User: The target is an RNase H type-1 domain-containing protein from a viral metagenome, possibly just one domain of it: MMQNMQKITRYFFTNSPKIIPAYGENSFEYVLKFDGCSKGNPGPAGAGAVLYYNDREIWYNRKFVGRKETNNYAEYCGLLLGLNEALRENIRELKVCGDSQLVIKQMKGEYKLKSENLYPLYTEAKSMEKQFDKIVYEHIYRQYNSRADELANAALEDQDFVDEIKSGFKS

The starting design is a 66-residue minibinder: MTEEDKRTMDRVAQRAFGRLTIPRLRIMIDIKRERLAATEDPLMRELLQHIIAWLQRRLAEAIREQ

The two are predicted to dock like this:
């Protein structure tokens, strides 16, 4: 299903009319939204990512990142989670949206990467970025990133439950 | 699982998930279903089935409260 949609979008866009001015140079069929969160910063951290095809959610995932991670680290984990899936599905033209100005501007080349612990994630993201034919980064406000935020927090809540059950049953 | 174990799980679930929004509850059910599909241990499967049922009841309640 995902593979068929990618084939259709990659080969030909016969109905991309020039008389519809609503789309600029940054018009994309595939959009990735990502988020990361940390309780305490640093603290328990979760990441979430969602892929859309023409505004329809076609994939999502979440990940428990670690027990002592920063918000920025978790944000990069969410970015990597989504970029990896987009490449796995052979998506070659992608718009990437997130509510972290720091991460978005770092990926755009507008901010320097100052944190040493982010460098491996940044480098991996730049390596994946090179595999796209077209990729753009856009900052979006938090209210427009609610699905990715819900996924990141659900990863934390799931891990908290697992931890509490383990301590309560002493298994 | 014993009946005491089930009561313990219900208390923990209420504390952990009782105030979750409807979207968050749906995601949590999906997460637990993934864990169930990946787990072969009979005790863990029973635990996950119990918590999925709890979450589904909580989701139904949350929808009615809307």
């Amino acid at each position: 299903m995902m593979q068929n949609m990618q084939k259709i979008t990659r080969y030909f866009f016969t109905n991309s009319p020039k008389i519809i001015p609503a789309y600029g140079e940054n018009s994309f069929e595939y959009v990735l939204k990502f988020d990361g969160c940390s309780k305490g910063n640093p603290g328990p951290a979760g990441a979430g990512a969602v892929l859309y095809y023409n505004d329809r959610e076609i994939w999502y995932n979440r990940k428990f990142v670690g027990r002592k991670e920063t918000n920025n680290y978790a944000e990069y984990c969410g970015l990597l989670l989504g970029l990896n899936e987009a490449l796995r599905e052979n998506i070659r033209e992608l718009k990437v949206c997130g509510d972290s100005q720091l991460v978005i501007k770092q990926m755009k080349g507008e901010y320097k990467l100052k944190s040493e612990n982010l460098y491996p994630l940044y480098t991996e993201a730049k390596s994946m970025e090179k595999q796209f034919d077209k990729i753009v980064y856009e900052h979006i406000y938090r209210q427009y990133n609610s699905r990715a935020d819900e996924l990141a927090n659900a990863a934390l809540e799931d891990q908290d439950f697992v931890d509490e059950i383990k301590s309560g049953f002493k298994s | 699982m014993t009946e005491e174990d089930k009561r313990t799980m219900d208390r923990v679930a209420q504390r952990a998930f009782g105030r979750l929004t409807i979207p968050r509850l749906r995601i949590m059910i999906d997460i637990k279903r993934e864990r169930l599909a990946a787990t072969e241990d009979p005790l863990m499967r029973e635990l996950l089935q119990h918590i999925i049922a709890w979450l589904q009841r909580r989701l139904a309640e949350a929808i009615r409260e809307q």

Where do they meet?

Expert: Mainly along a helical stretch of the target from Arg147 to Phe169, plus its strand residues Tyr60 and Arg62. Binder helix 2 faces the target's acidic Glu150, Glu157 and Asp158, while helix 1 covers its hydrophobic Phe161, Ile165 and Phe169. All structures and outcomes here come from computation, not measurement.

User: What does changing the binder's proline 23 to serine do?

Expert: It gives a better predicted binder and is kept. Pro23, in helix 2, only grazes target Glu150, whereas serine hydrogen-bonds to both Glu150 and Arg147. Removing proline may also suit the helix.

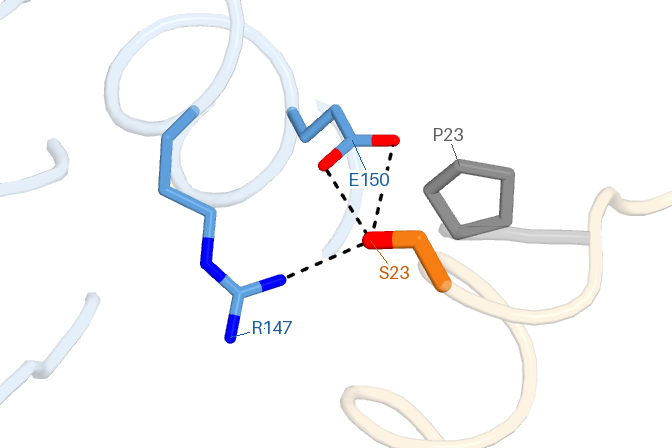
Proline 23 to serine, with the old side chain gray, the new one orange, and target Arg147 and Glu150 blue. These views use one predicted model apiece and draw its polar contacts as dashes; the text follows the consensus of the predictions, so the two can differ.

User: And methionine 28 to arginine?

Expert: The modelled interaction gets much weaker. Met28, in helix 2, rests against target Ala154, Glu157 and Asp158. Arginine forms a salt bridge with Glu157 but leaves Asp158, and binder Arg24 and Val12 lose some packing. Two neighbouring arginines may crowd each other.

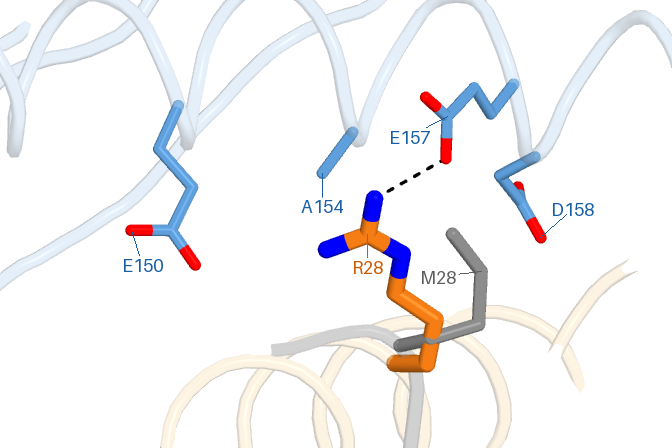
Methionine 28 to arginine, near target Ala154, Glu157 and Asp158.

User: What about arginine 24 to proline?

Expert: This mutant is far inferior by the score. Arg24, in helix 2, lies along target Glu150 and Ala154 and pairs with Glu157. Proline touches only Glu150, and the binder shifts. The lost charge probably matters, and proline may also strain the helix.

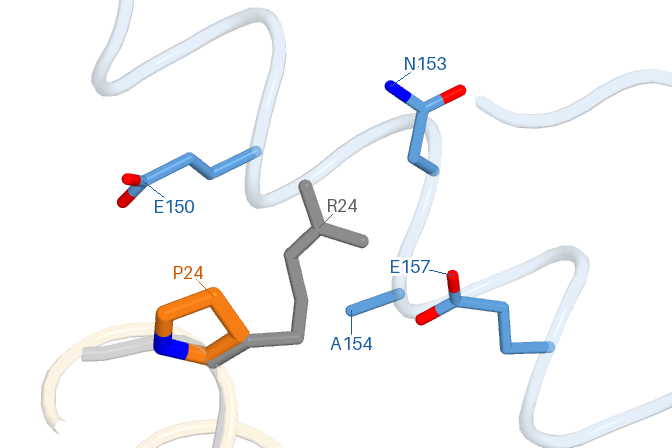
Arginine 24 to proline, with target Glu150, Ala154 and Glu157.

User: Serine 23 to asparagine?

Expert: Predicted binding is essentially unchanged, so serine stays. Asparagine merely brushes target Arg147 and Glu150, which suggests that serine's hydrogen bonds to them are not its whole advantage over proline.

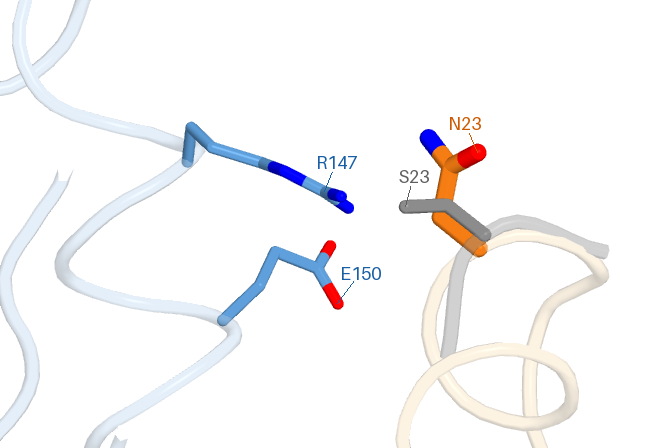
Serine 23 to asparagine, beside target Arg147 and Glu150.

User: How does isoleucine 27 to tryptophan fare?

Expert: It is predicted to impair binding severely. Ile27, in helix 2, nestles against target Arg147, Glu150 and Leu151. With tryptophan, the binder cannot be placed reliably, plausibly because the large ring has no room.

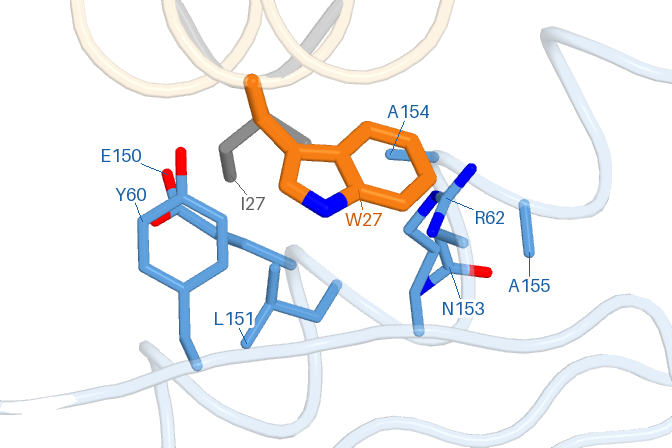
Isoleucine 27 to tryptophan, overlaid on the earlier pose near target Glu150, Leu151 and Ala154.

User: And isoleucine 31 to tryptophan?

Expert: That makes a much poorer predicted binder. One turn further along helix 2, Ile31 fits among target Arg62, Ala154 and Asp158. The mutant has no dependable docking arrangement, so excess bulk is a likely but unconfirmed cause.

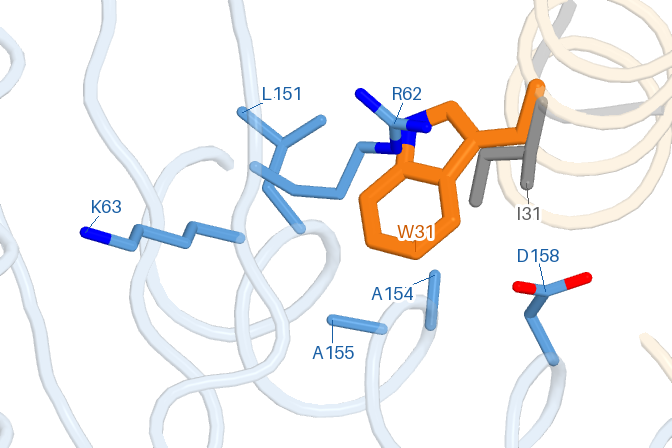
Isoleucine 31 to tryptophan, superimposed on the earlier pose with target Arg62, Ala154 and Asp158.

User: What about isoleucine 31 to alanine?

Expert: The modelled interaction gets weaker. Alanine still touches target Asp158 but no longer reaches Arg62 or Ala154. Binder Lys32 gains a hydrogen bond to the target backbone and binder Met44 meets target Lys166, but these apparently do not replace the lost packing.

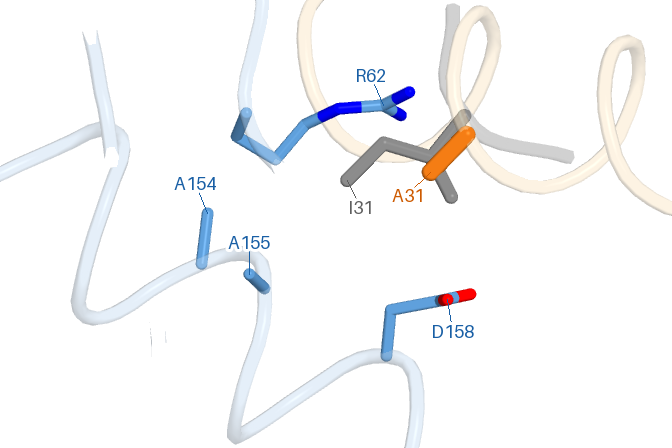
Isoleucine 31 to alanine, among target Arg62, Ala154 and Asp158.

User: What happens with methionine 28 to glutamine?

Expert: It is predicted to improve binding, and joins Ser23 in the best design so far. Methionine's packing gives way to hydrogen bonds with target Glu157 and the backbone of Ala154. A neutral amide seems to suit this polar spot better than greasy methionine or long, charged arginine.

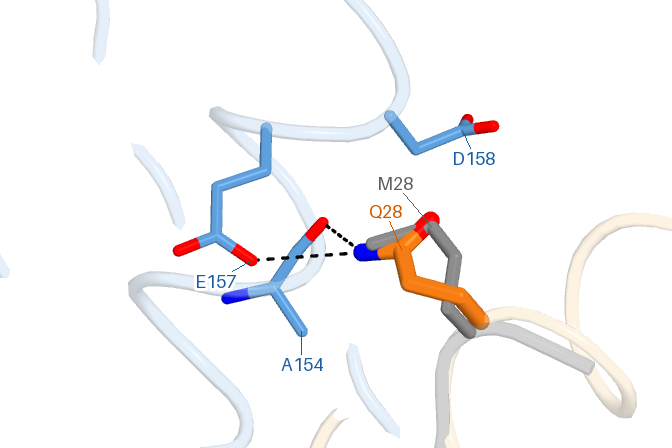
Methionine 28 to glutamine, with target Ala154, Glu157 and Asp158.

User: Isoleucine 31 to glutamate?

Expert: By the score, it is far inferior. Isoleucine's packing is replaced by no trustworthy placement at all. Although target Arg62 is nearby, a carboxylate might be repelled by target Asp158 and be costly to bury.

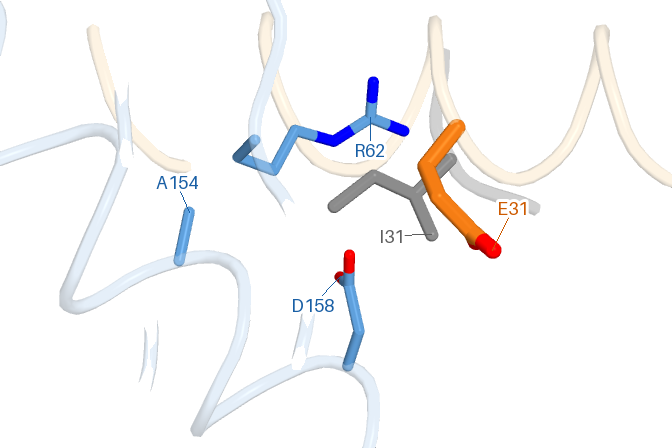
Isoleucine 31 to glutamate, near target Arg62, Ala154 and Asp158.

User: What about isoleucine 31 to arginine together with leucine 47 to glutamine?

Expert: The pair gives a much poorer predicted binder. Leu47, in helix 3, leans on target Phe169, so two hydrophobic contacts turn polar at once. The resulting complex is too uncertain to read, and neither mutation can be blamed alone.

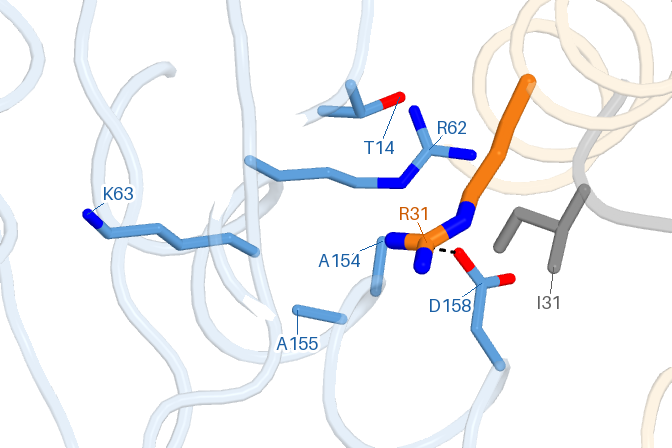
Isoleucine 31 to arginine, beside target Arg62, Ala154 and Asp158.

User: And arginine 24 to glutamine?

Expert: The modelled interaction weakens sharply. Glutamine keeps the contact with target Glu150 but loses the salt bridge to Glu157. Since glutamine is comfortable in helices, this points to charge pairing more clearly than the proline mutant does.

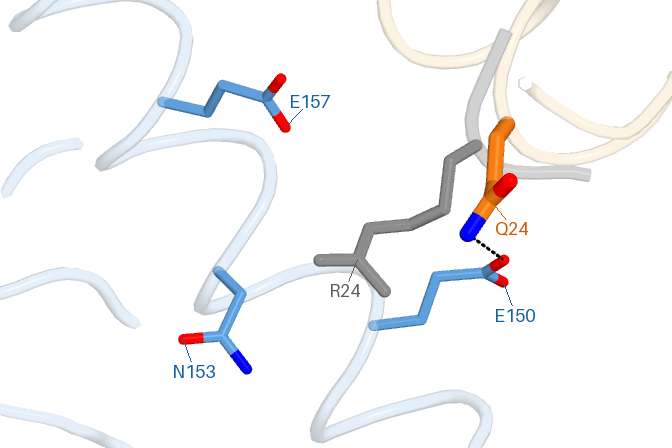
Arginine 24 to glutamine, with target Glu150, Asn153 and Glu157.

User: How about glutamate 34 to aspartate with leucine 47 to valine?

Expert: This mutant is superior by the score, and both mutations carry forward. Asp34, in helix 2, retains the salt bridge to target Arg62, and Val47 still meets target Phe169. Both side chains are shorter with the same partners, so the contacts neither explain the gain nor assign the credit.

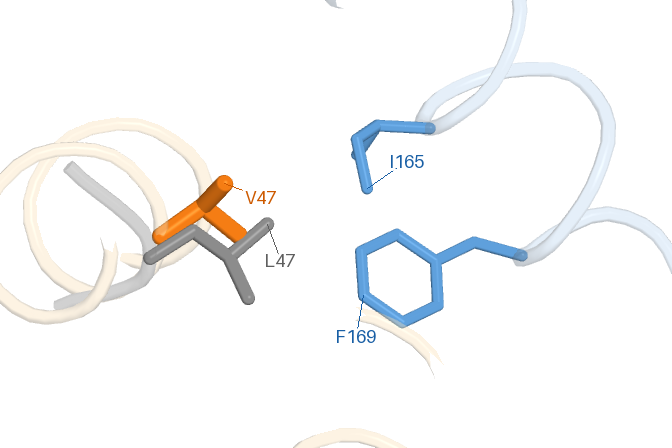
Leucine 47 to valine, near target Ile165 and Phe169.

User: Serine 23 to phenylalanine?

Expert: It is predicted to impair binding greatly. The ring lies against target Arg147, Glu150 and Leu151, but serine's hydrogen bonds vanish and binder Ile27 loses touch with Glu150. This charged patch seems to prefer a compact polar residue.

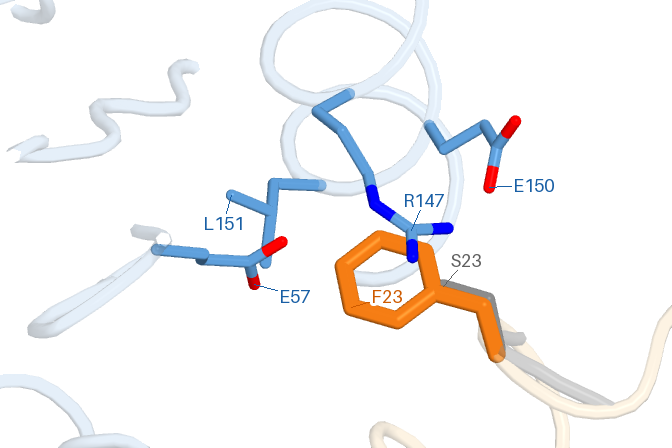
Serine 23 to phenylalanine, with the old binder laid onto the new pose by target Arg147, Glu150 and Leu151.

User: What do valine 12 to tyrosine and serine 23 to lysine do together?

Expert: They make a far poorer predicted binder. Tyr12, in helix 1, keeps valine's target partners Phe161, Glu164 and Ile165, while Lys23 trades serine's hydrogen bonds for a salt bridge to target Glu150. The binder shifts, gaining some contacts but pulling its Ile27 off target Leu151 and Ala154, and its Asp30 off target Tyr60. Either larger side chain could be responsible.

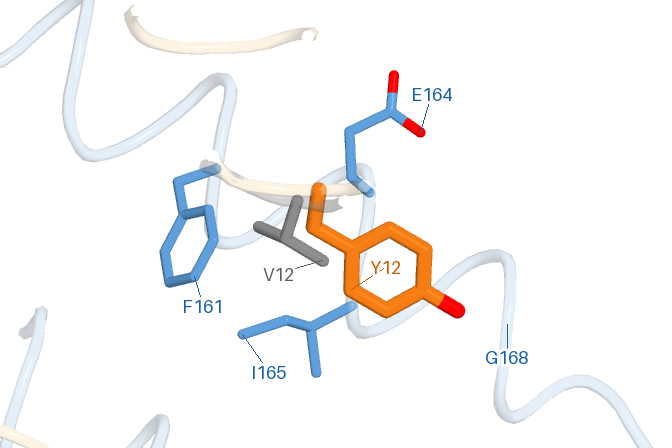
Valine 12 to tyrosine, with the old binder laid onto the new pose by target Phe161, Glu164 and Ile165.

User: And methionine 9 to valine?

Expert: The modelled interaction gets stronger, so Val9 enters the best design so far. This helix 1 position still contacts target Ile165 and Phe169, and binder Thr8 and Leu43 now reach Phe169 too. The smaller side chain may let its neighbours close around that ring.

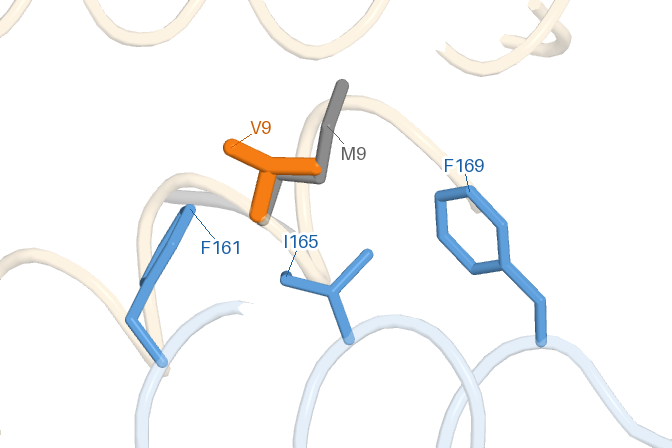
Methionine 9 to valine, with target Phe161, Ile165 and Phe169.

User: What about threonine 8 to isoleucine plus valine 9 to tryptophan?

Expert: The combination is far inferior by the score. Ile8 stays on target Phe169, and Trp9 adds target Phe161 to valine's partners. Despite other new contacts, binder Asp5 leaves Phe169 and the distant binder Ser23 loses its hydrogen bonds. Tryptophan may wedge the surfaces apart, though its effect is not isolated.

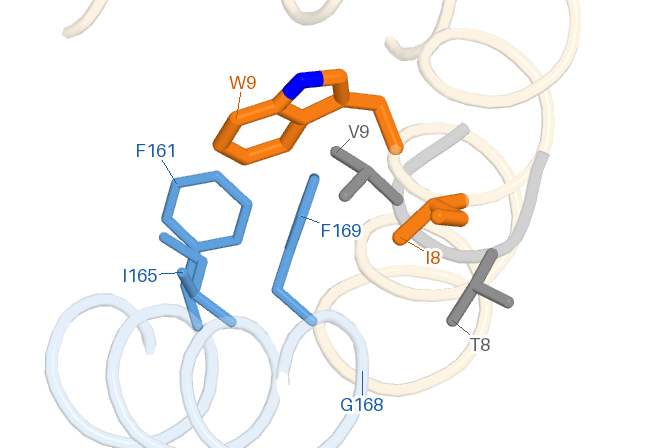
Threonine 8 to isoleucine and valine 9 to tryptophan, near target Phe161, Ile165 and Phe169.

User: Threonine 8 to tryptophan with isoleucine 31 to asparagine?

Expert: It is about level with the best design so far, and neither mutation is kept. Trp8 extends from target Phe169 to Ile165 and Gly168. Asn31 stays against target Asp158 and hydrogen-bonds to Arg62 and the Ala154 backbone. Both changes could be neutral, or one could offset the other.

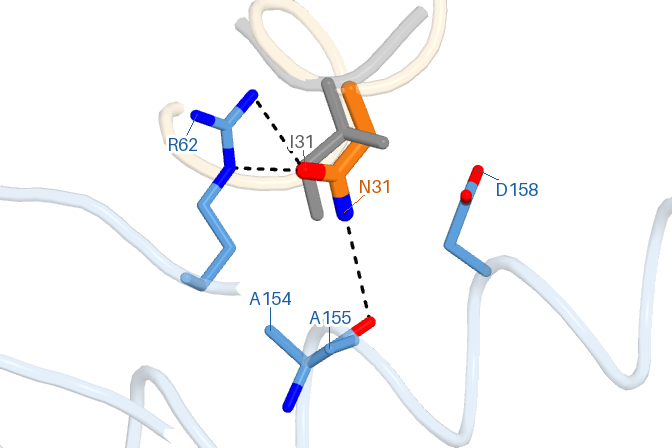
Isoleucine 31 to asparagine, among target Arg62, Ala154 and Asp158.

User: What does alanine 13 to aspartate do?

Expert: It is predicted to impair binding badly. Ala13, in helix 1, just skims target Phe161, and the mutant settles into no credible position. A charge beside that hydrophobic ring is probably unfavourable, and aspartate also supports helices poorly.

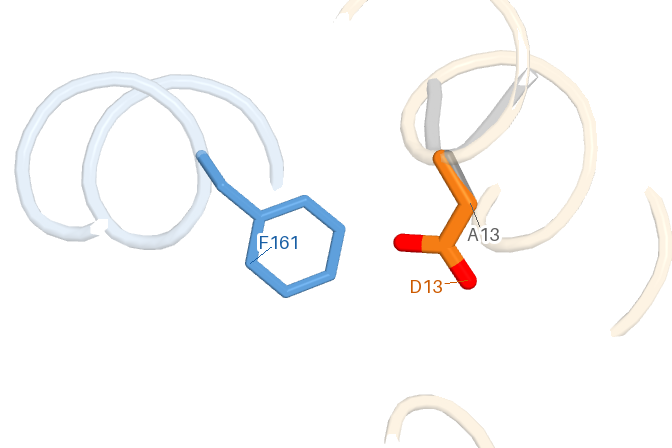
Alanine 13 to aspartate, overlaid on the earlier pose beside target Phe161.

User: And isoleucine 31 to glutamine?

Expert: It is a poorer predicted binder, so isoleucine stays. Glutamine contacts target Arg62 and Asp158 but misses Ala154, as alanine does. That loss may outweigh a new salt bridge from binder Asp30 to Arg62.

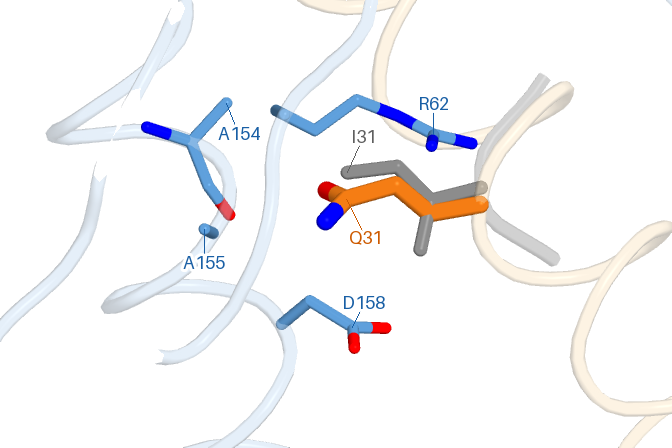
Isoleucine 31 to glutamine, with target Arg62, Ala154 and Asp158.

User: Which design is best overall?

Expert: It combines methionine 9 to valine, proline 23 to serine, methionine 28 to glutamine, glutamate 34 to aspartate and leucine 47 to valine. It is a far better predicted binder than the start, with a confidently modelled interface.

Its sequence is: MTEEDKRTVDRVAQRAFGRLTISRLRIQIDIKRDRLAATEDPLMREVLQHIIAWLQRRLAEAIREQ

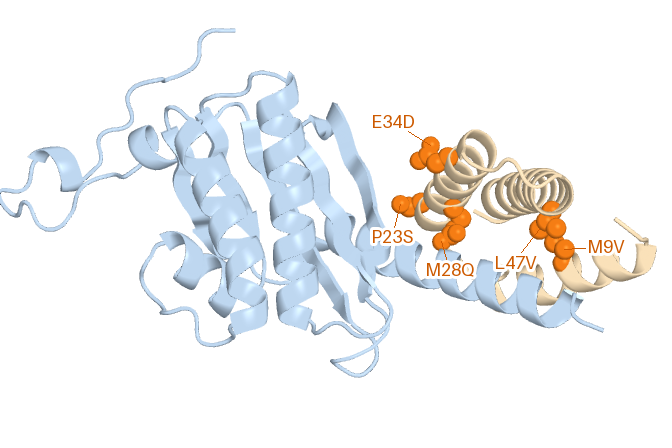
The whole final complex, with the target pale blue, the binder pale orange and side chains that differ from the start as orange spheres.

User: What does this target want from a binder?

Expert: Along binder helix 2, the predictions favor a compact polar residue at 23, with arginine at 24 and glutamine at 28 both engaging target Glu157. Isoleucines at 27 and 31 supply the packing around target Leu151 and Ala154. In the model, binder Asp30 and Asp34 hold target Tyr60 and Arg62, while binder Lys32 and Arg35 pair with target Asp158, though none of these is varied alone.

Over the target's Phe161, Ile165 and Phe169, the predictions favor modest hydrophobic side chains: valine at binder position 9 and alanine at 13, with less direct support for valines at 12 and 47. They argue against large aromatics at 23, 27 and 31, and possibly at 9 and 12. They also disfavor acids at 13 or 31, alanine or glutamine at 31, arginine at 28, proline at 23 or 24, and giving up the positive charge at 24.